Client: One asparagine on a strand of my target, a DUF2922 domain-containing protein from Alicyclobacillaceae, meets both chains of my antibody Fv in the model.

Target: MAAKVSLHLMFMTDRNKKVRIAIPNPKQPVDPTAVQNAAQLIVEKGVFDLPQGKIVQALPAEQTQTDTSSVS

Starting Fv: VH: QVQLVQSGAEVKKPGASVKVSCKASGYTFTRYFIHWVRQAPGQGLEWMGRIFPLRGVTKYAPRLQDRVTMTRDTSTSTVYMELSSLRSEDTAVYYCARGNFIQPDESYWGQGTTVTVSS VL: DVVMTQSPLSLPVTLGQPASISCKSSQSLLDDFGKNELNWFQQRPGQSPRRLIYEASKRSSGVPDRFSGSGSGTDFTLKISRVEAEDVGVYYCMQSLDLPFTFGQGTRLEIK

Consultant: That is Asn16, and nearby Lys18 pairs with acidic VL residues. Numbering is sequential along each chain, and residues without VH or VL are the target's. None of these binders has been made or tested, so structures and outcomes alike are predictions.

Client: Does VH Arg50→Pro + VH Arg55→Ser + VL Ser96→Asp strengthen the binder's hold?

Consultant: No, predicted binding gets far weaker. Originally, VH Arg50 hydrogen-bonds to Asn16 and the Thr13 backbone, VH Arg55 to the Val43 backbone, and the VL Ser96 backbone to Asn16. The variant cannot be placed reliably, and no single edit can be blamed.

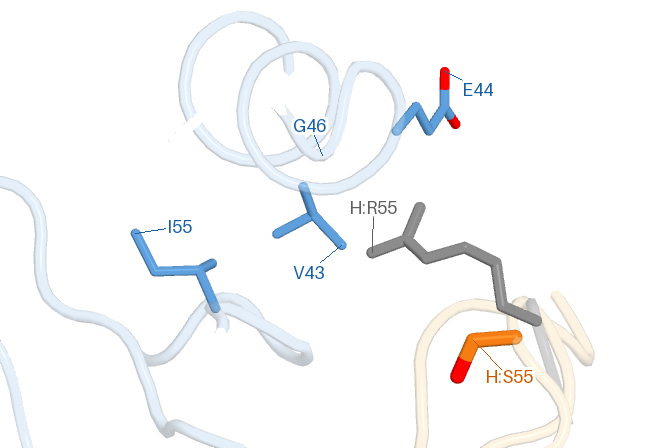
VH Arg55→Ser is overlaid on the earlier pose near Val43 and Glu44, with the old side chain gray, the new orange and target residues blue. The close-ups each come from a single predicted structure, whose polar contacts are dashed; the text follows the consensus of the predictions, so the two can differ.

Client: Is VH Arg31→Leu + VL Phe33→Gln + VL Glu37→Tyr likely to make the binder stickier?

Consultant: No, likely much less sticky. At the start, VH Arg31 rests on Gln40, VL Phe33 covers Met10, Lys18 and Arg20, and VL Glu37 forms a salt bridge with Lys18. Losing that charge pair may contribute, but the new arrangement is uncertain.

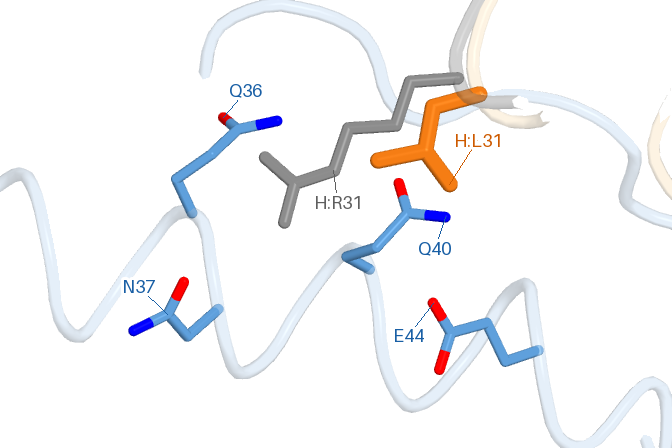
VH Arg31→Leu is overlaid on the earlier pose near Gln40 and Glu44.

Client: Explain briefly how VL Phe33→Tyr changes binding.

Consultant: It leaves predicted binding about as is. The ring stays against Lys18 and Arg20 and gains hydrogen bonds to their backbones, but leaves Met10. These changes may cancel, and the start remains the running best.

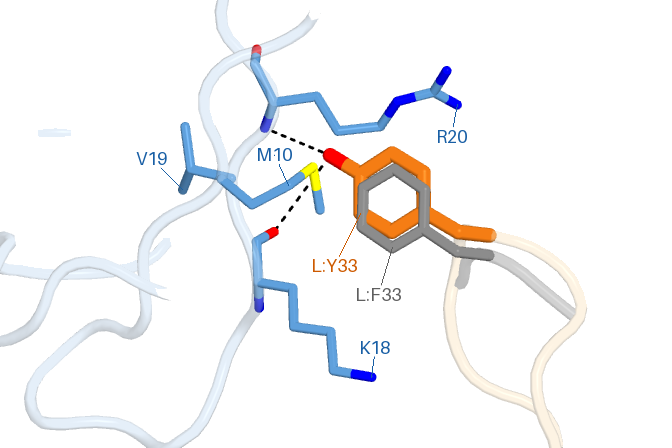
VL Phe33→Tyr is shown with Met10, Lys18 and Arg20.

Client: Does VH Arg55→His tighten the hold?

Consultant: Yes, it strengthens predicted binding and becomes the running best. Histidine hydrogen-bonds to the Val43 backbone just as arginine does, so the contacts don't explain the gain. Perhaps the shorter side chain costs less to immobilize.

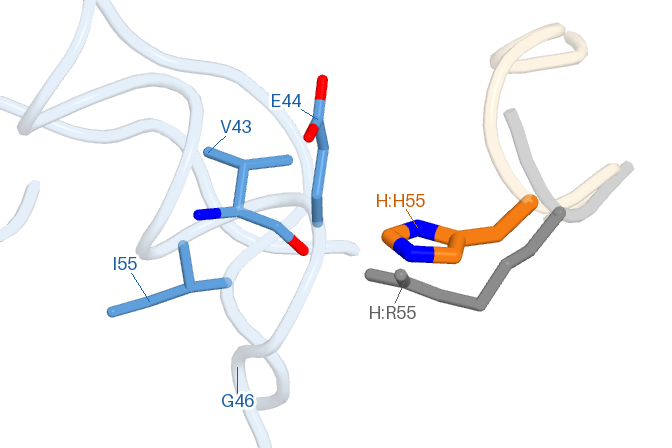
VH Arg55→His appears with Val43 and Glu44.

Client: Is VH Gln103→Ile likely to make it stickier?

Consultant: No, likely less sticky. In the running best, this glutamine lies against Leu59 and Pro60. Isoleucine does too, and VH Phe52 gains contact with Val43, so no lost contact accounts for it. A beta-branched residue might suit this loop poorly.

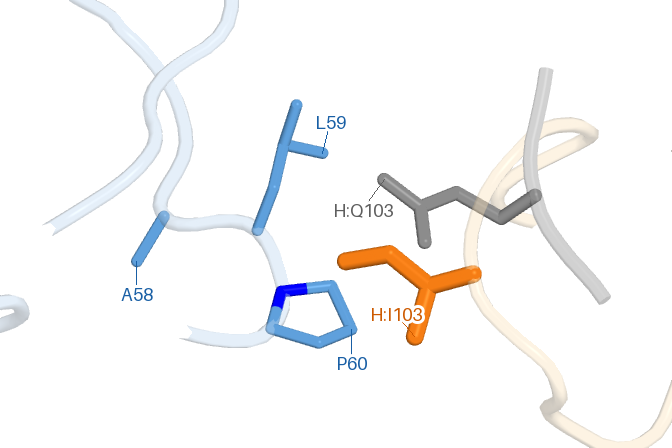
VH Gln103→Ile is shown with Ala58, Leu59 and Pro60.

Client: How does VH Gln103→Met + VL Asp31→Trp + VL Leu97→His change binding?

Consultant: It erodes predicted binding severely. Beforehand, VH Gln103 touches Leu59 and Pro60, VL Asp31 forms a salt bridge with Lys18, and the VL Leu97 backbone hydrogen-bonds to Asn16. No dependable pose emerges afterward. Replacing the acid with a bulky ring is one possible cause.

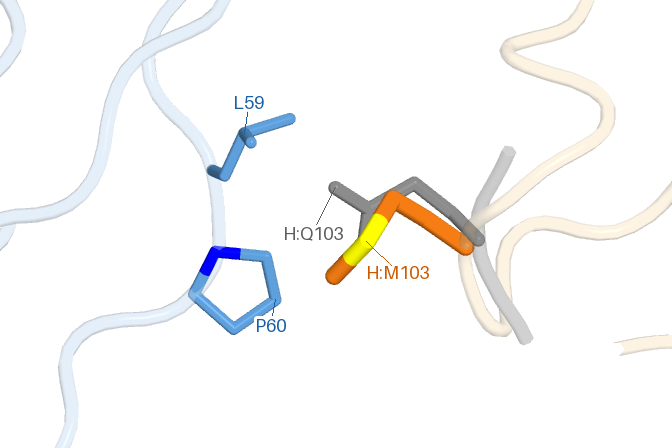
VH Gln103→Met appears with Leu59 and Pro60.

Client: Does VH Tyr32→Thr strengthen the grip?

Consultant: No, modelled binding stays roughly level, so tyrosine stays. Either residue only grazes Gln57. Elsewhere, VH Phe33 picks up Met12 and VH Arg50 settles against Asn16, while VH Gln103 leaves Leu59, with no evident net benefit.

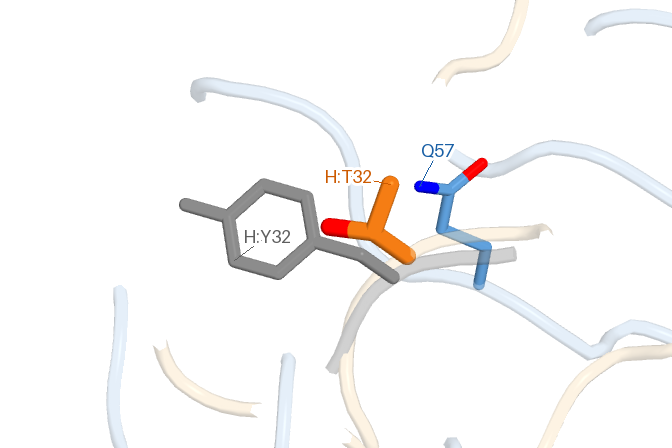
VH Tyr32→Thr is shown with Gln57.

Client: Is VH Phe33→Tyr + VL Ser96→Asn + VL Leu99→Gly likely to add stickiness?

Consultant: No, the variant is predicted to be far less sticky. In the running best, VH Phe33 lies on Val56 and Gln57, while the VL Ser96 backbone and VL Leu99 meet Asn16. Glycine could uncover Asn16 and loosen the binder's loop, but the edits come together and the new geometry is unresolved.

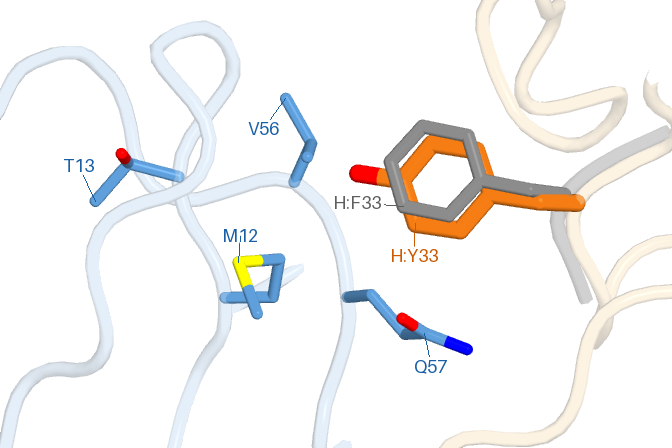
VH Phe33→Tyr is overlaid on the earlier pose near Met12, Val56 and Gln57.

Client: What does VL Asp31→Tyr do to binding?

Consultant: It erodes predicted binding sharply. Aspartate pairs with Lys18, whereas the tyrosine variant has no trustworthy placement. Since this edit stands alone, I infer that the position needs negative charge, small size or both. That also fits the variant with tryptophan here.

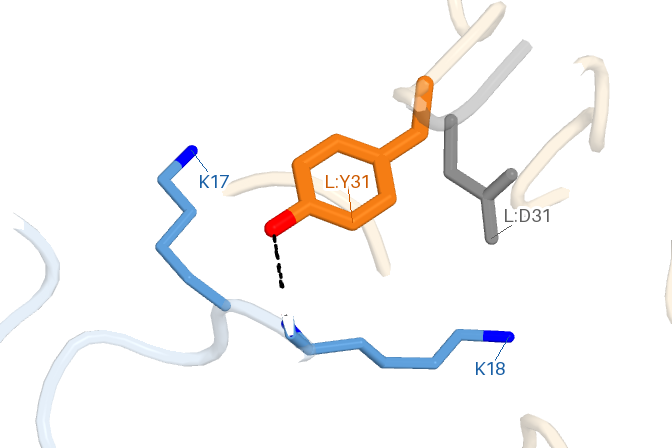
VL Asp31→Tyr appears with Lys17 and Lys18.

Client: Does VH Phe52→Met strengthen the hold on the target?

Consultant: Yes, computed binding strengthens, and the edit joins VH His55 in the running best. Both side chains lie against Val56 and Gln57. Flexible methionine may fit that strand better than a rigid ring, though the unchanged partners leave the reason open.

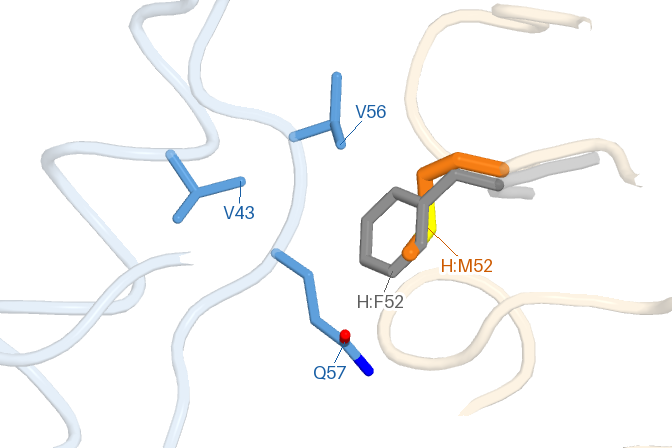
VH Phe52→Met is shown with Val43, Val56 and Gln57.

Client: Is VH Phe101→Asn likely to make the Fv stickier?

Consultant: No, likely unchanged, so the running best stands. Phenylalanine makes no lasting contact with the target here, and asparagine only brushes Gln57, presumably too lightly to matter.

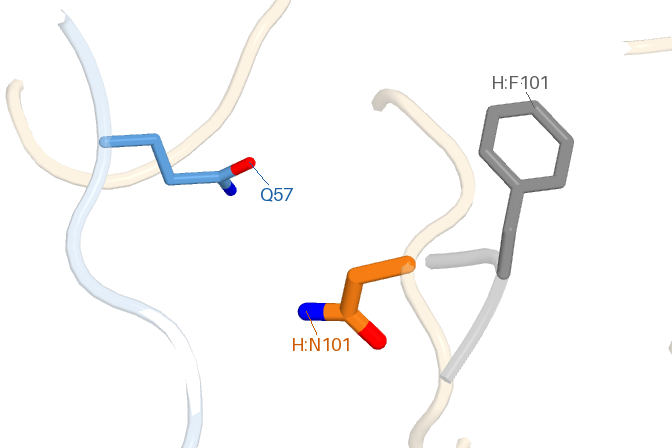
VH Phe101→Asn appears with Gln57.

Client: Explain how VH Gly56→Ala + VH Asn100→Asp + VH Phe101→Asn changes binding.

Consultant: It boosts predicted binding, and all three edits enter the running best. VH Asn101 now hydrogen-bonds to Gln57, VH Ile102 shifts from Leu59 to Gln57 and Pro60, and VH Gln103 leaves Pro60. VH positions 56 and 100 have no stable target contact before or after. Because the asparagine alone makes little difference, one or both of its companions probably help indirectly, perhaps by shaping the loops.

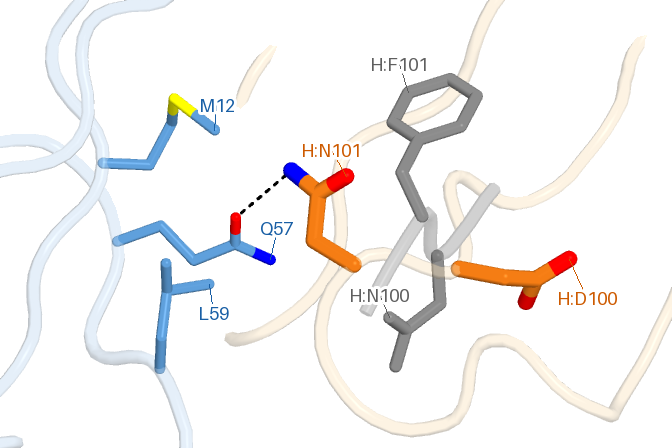
VH Asn100→Asp + VH Phe101→Asn is shown with Met12, Gln57 and Leu59.

Client: Does VL Ser96→Thr firm up the hold?

Consultant: No, predicted binding stays roughly where it is, and serine remains. Both hydrogen-bond to Asn16 through the backbone, which plausibly makes an extra side-chain methyl unimportant.

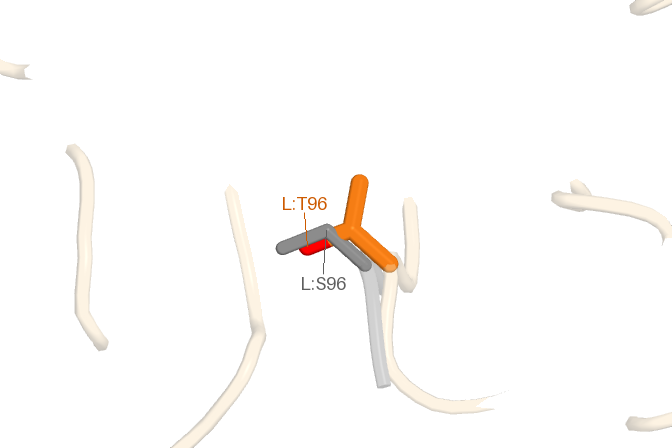
VL Ser96→Thr is shown with no target residue close enough to draw.

Client: Is VL Phe33→Lys likely to make it stickier?

Consultant: No, likely about the same, so phenylalanine stays. Ring contacts with Met10, Lys18 and Arg20 give way to a salt bridge with Glu62. The new positive charge also sits near Arg20, so repulsion and lost packing may offset the attraction.

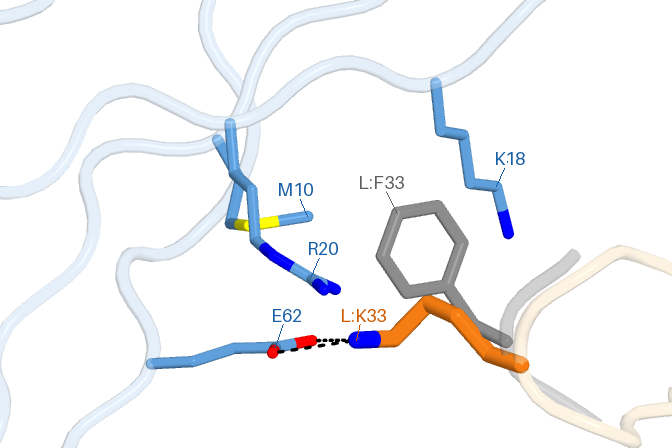
VL Phe33→Lys appears with Met10, Lys18, Arg20 and Glu62.

Client: Briefly, how does VH Lys59→Arg affect binding?

Consultant: It leaves computed binding essentially as is, and is not carried forward. Lysine leans on Asp14, while arginine forms a salt bridge with it and hydrogen-bonds to its backbone. Approaching the positive Arg15 may cancel that benefit.

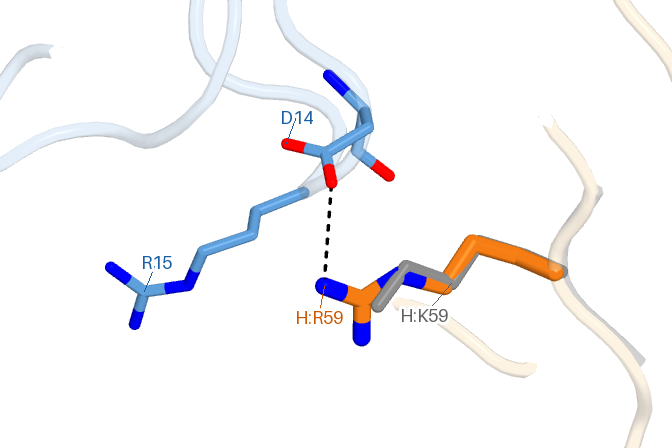
VH Lys59→Arg is shown with Asp14 and Arg15.

Client: Does VH Arg50→Ser + VH Leu54→Asp + VH Ile102→Tyr strengthen the hold?

Consultant: No, predicted binding gets much weaker. Serine loses the arginine's hydrogen bonds to Thr13 and Asn16. Aspartate loses the leucine's contacts with Val43 and Glu44, a nonpolar and acidic patch unlikely to welcome an acid. Tyrosine keeps Pro60 but trades Gln57 for Leu59. VH Asn101 also loses its bond to Gln57, VH Phe33 leaves Met12, and VL Leu99 leaves Arg15. Each edit's share is unknown.

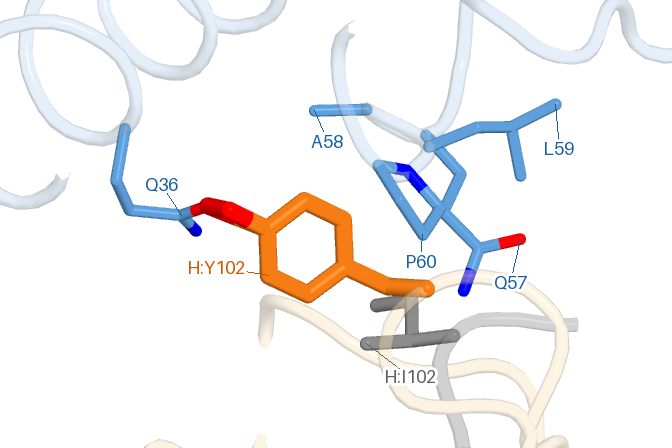
VH Ile102→Tyr appears with Gln57, Leu59 and Pro60.

Client: Which design comes out best overall?

Consultant: The one carrying VH Phe52→Met + VH Arg55→His + VH Gly56→Ala + VH Asn100→Asp + VH Phe101→Asn, which is predicted to bind far better than the start.

Its sequence: VH: QVQLVQSGAEVKKPGASVKVSCKASGYTFTRYFIHWVRQAPGQGLEWMGRIMPLHAVTKYAPRLQDRVTMTRDTSTSTVYMELSSLRSEDTAVYYCARGDNIQPDESYWGQGTTVTVSS VL: DVVMTQSPLSLPVTLGQPASISCKSSQSLLDDFGKNELNWFQQRPGQSPRRLIYEASKRSSGVPDRFSGSGSGTDFTLKISRVEAEDVGVYYCMQSLDLPFTFGQGTRLEIK

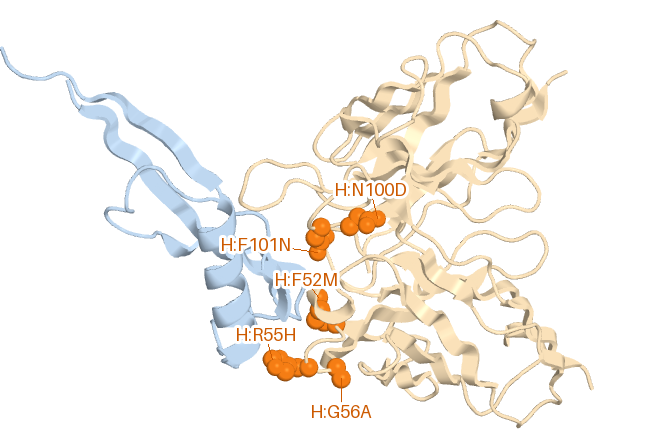
The whole complex shows the target in pale blue, the binder in pale orange and side chains differing from the start as orange spheres.

Client: What does this target want from a binder?

Consultant: The predictions favor surrounding Asn16 with hydrogen bonds from VH Arg50 and the backbones of VL Ser96 and VL Leu97, plus nonpolar cover from VL Leu99 and VL Phe101. They favor acids facing the lysines: VL Asp31 and VL Glu37 at Lys18, and VL Asp98 at Lys17.

Along Val56, Gln57 and Pro60, they favor hydrophobic VH Phe33, VH Met52, VH Val57 and VH Ile102. VH Asn101 offers Gln57 an amide, in combination with VH Ala56 and VH Asp100. At the helix, VH Leu54 covers Val43 and Glu44, and VH His55 ends up against Glu44.

VL position 33 tolerates tyrosine or lysine, but new salt bridges beside a like charge bring no predicted gain. The predictions argue against a bulky ring at VL position 31, isoleucine at VH position 103, and replacing several established contact residues at once.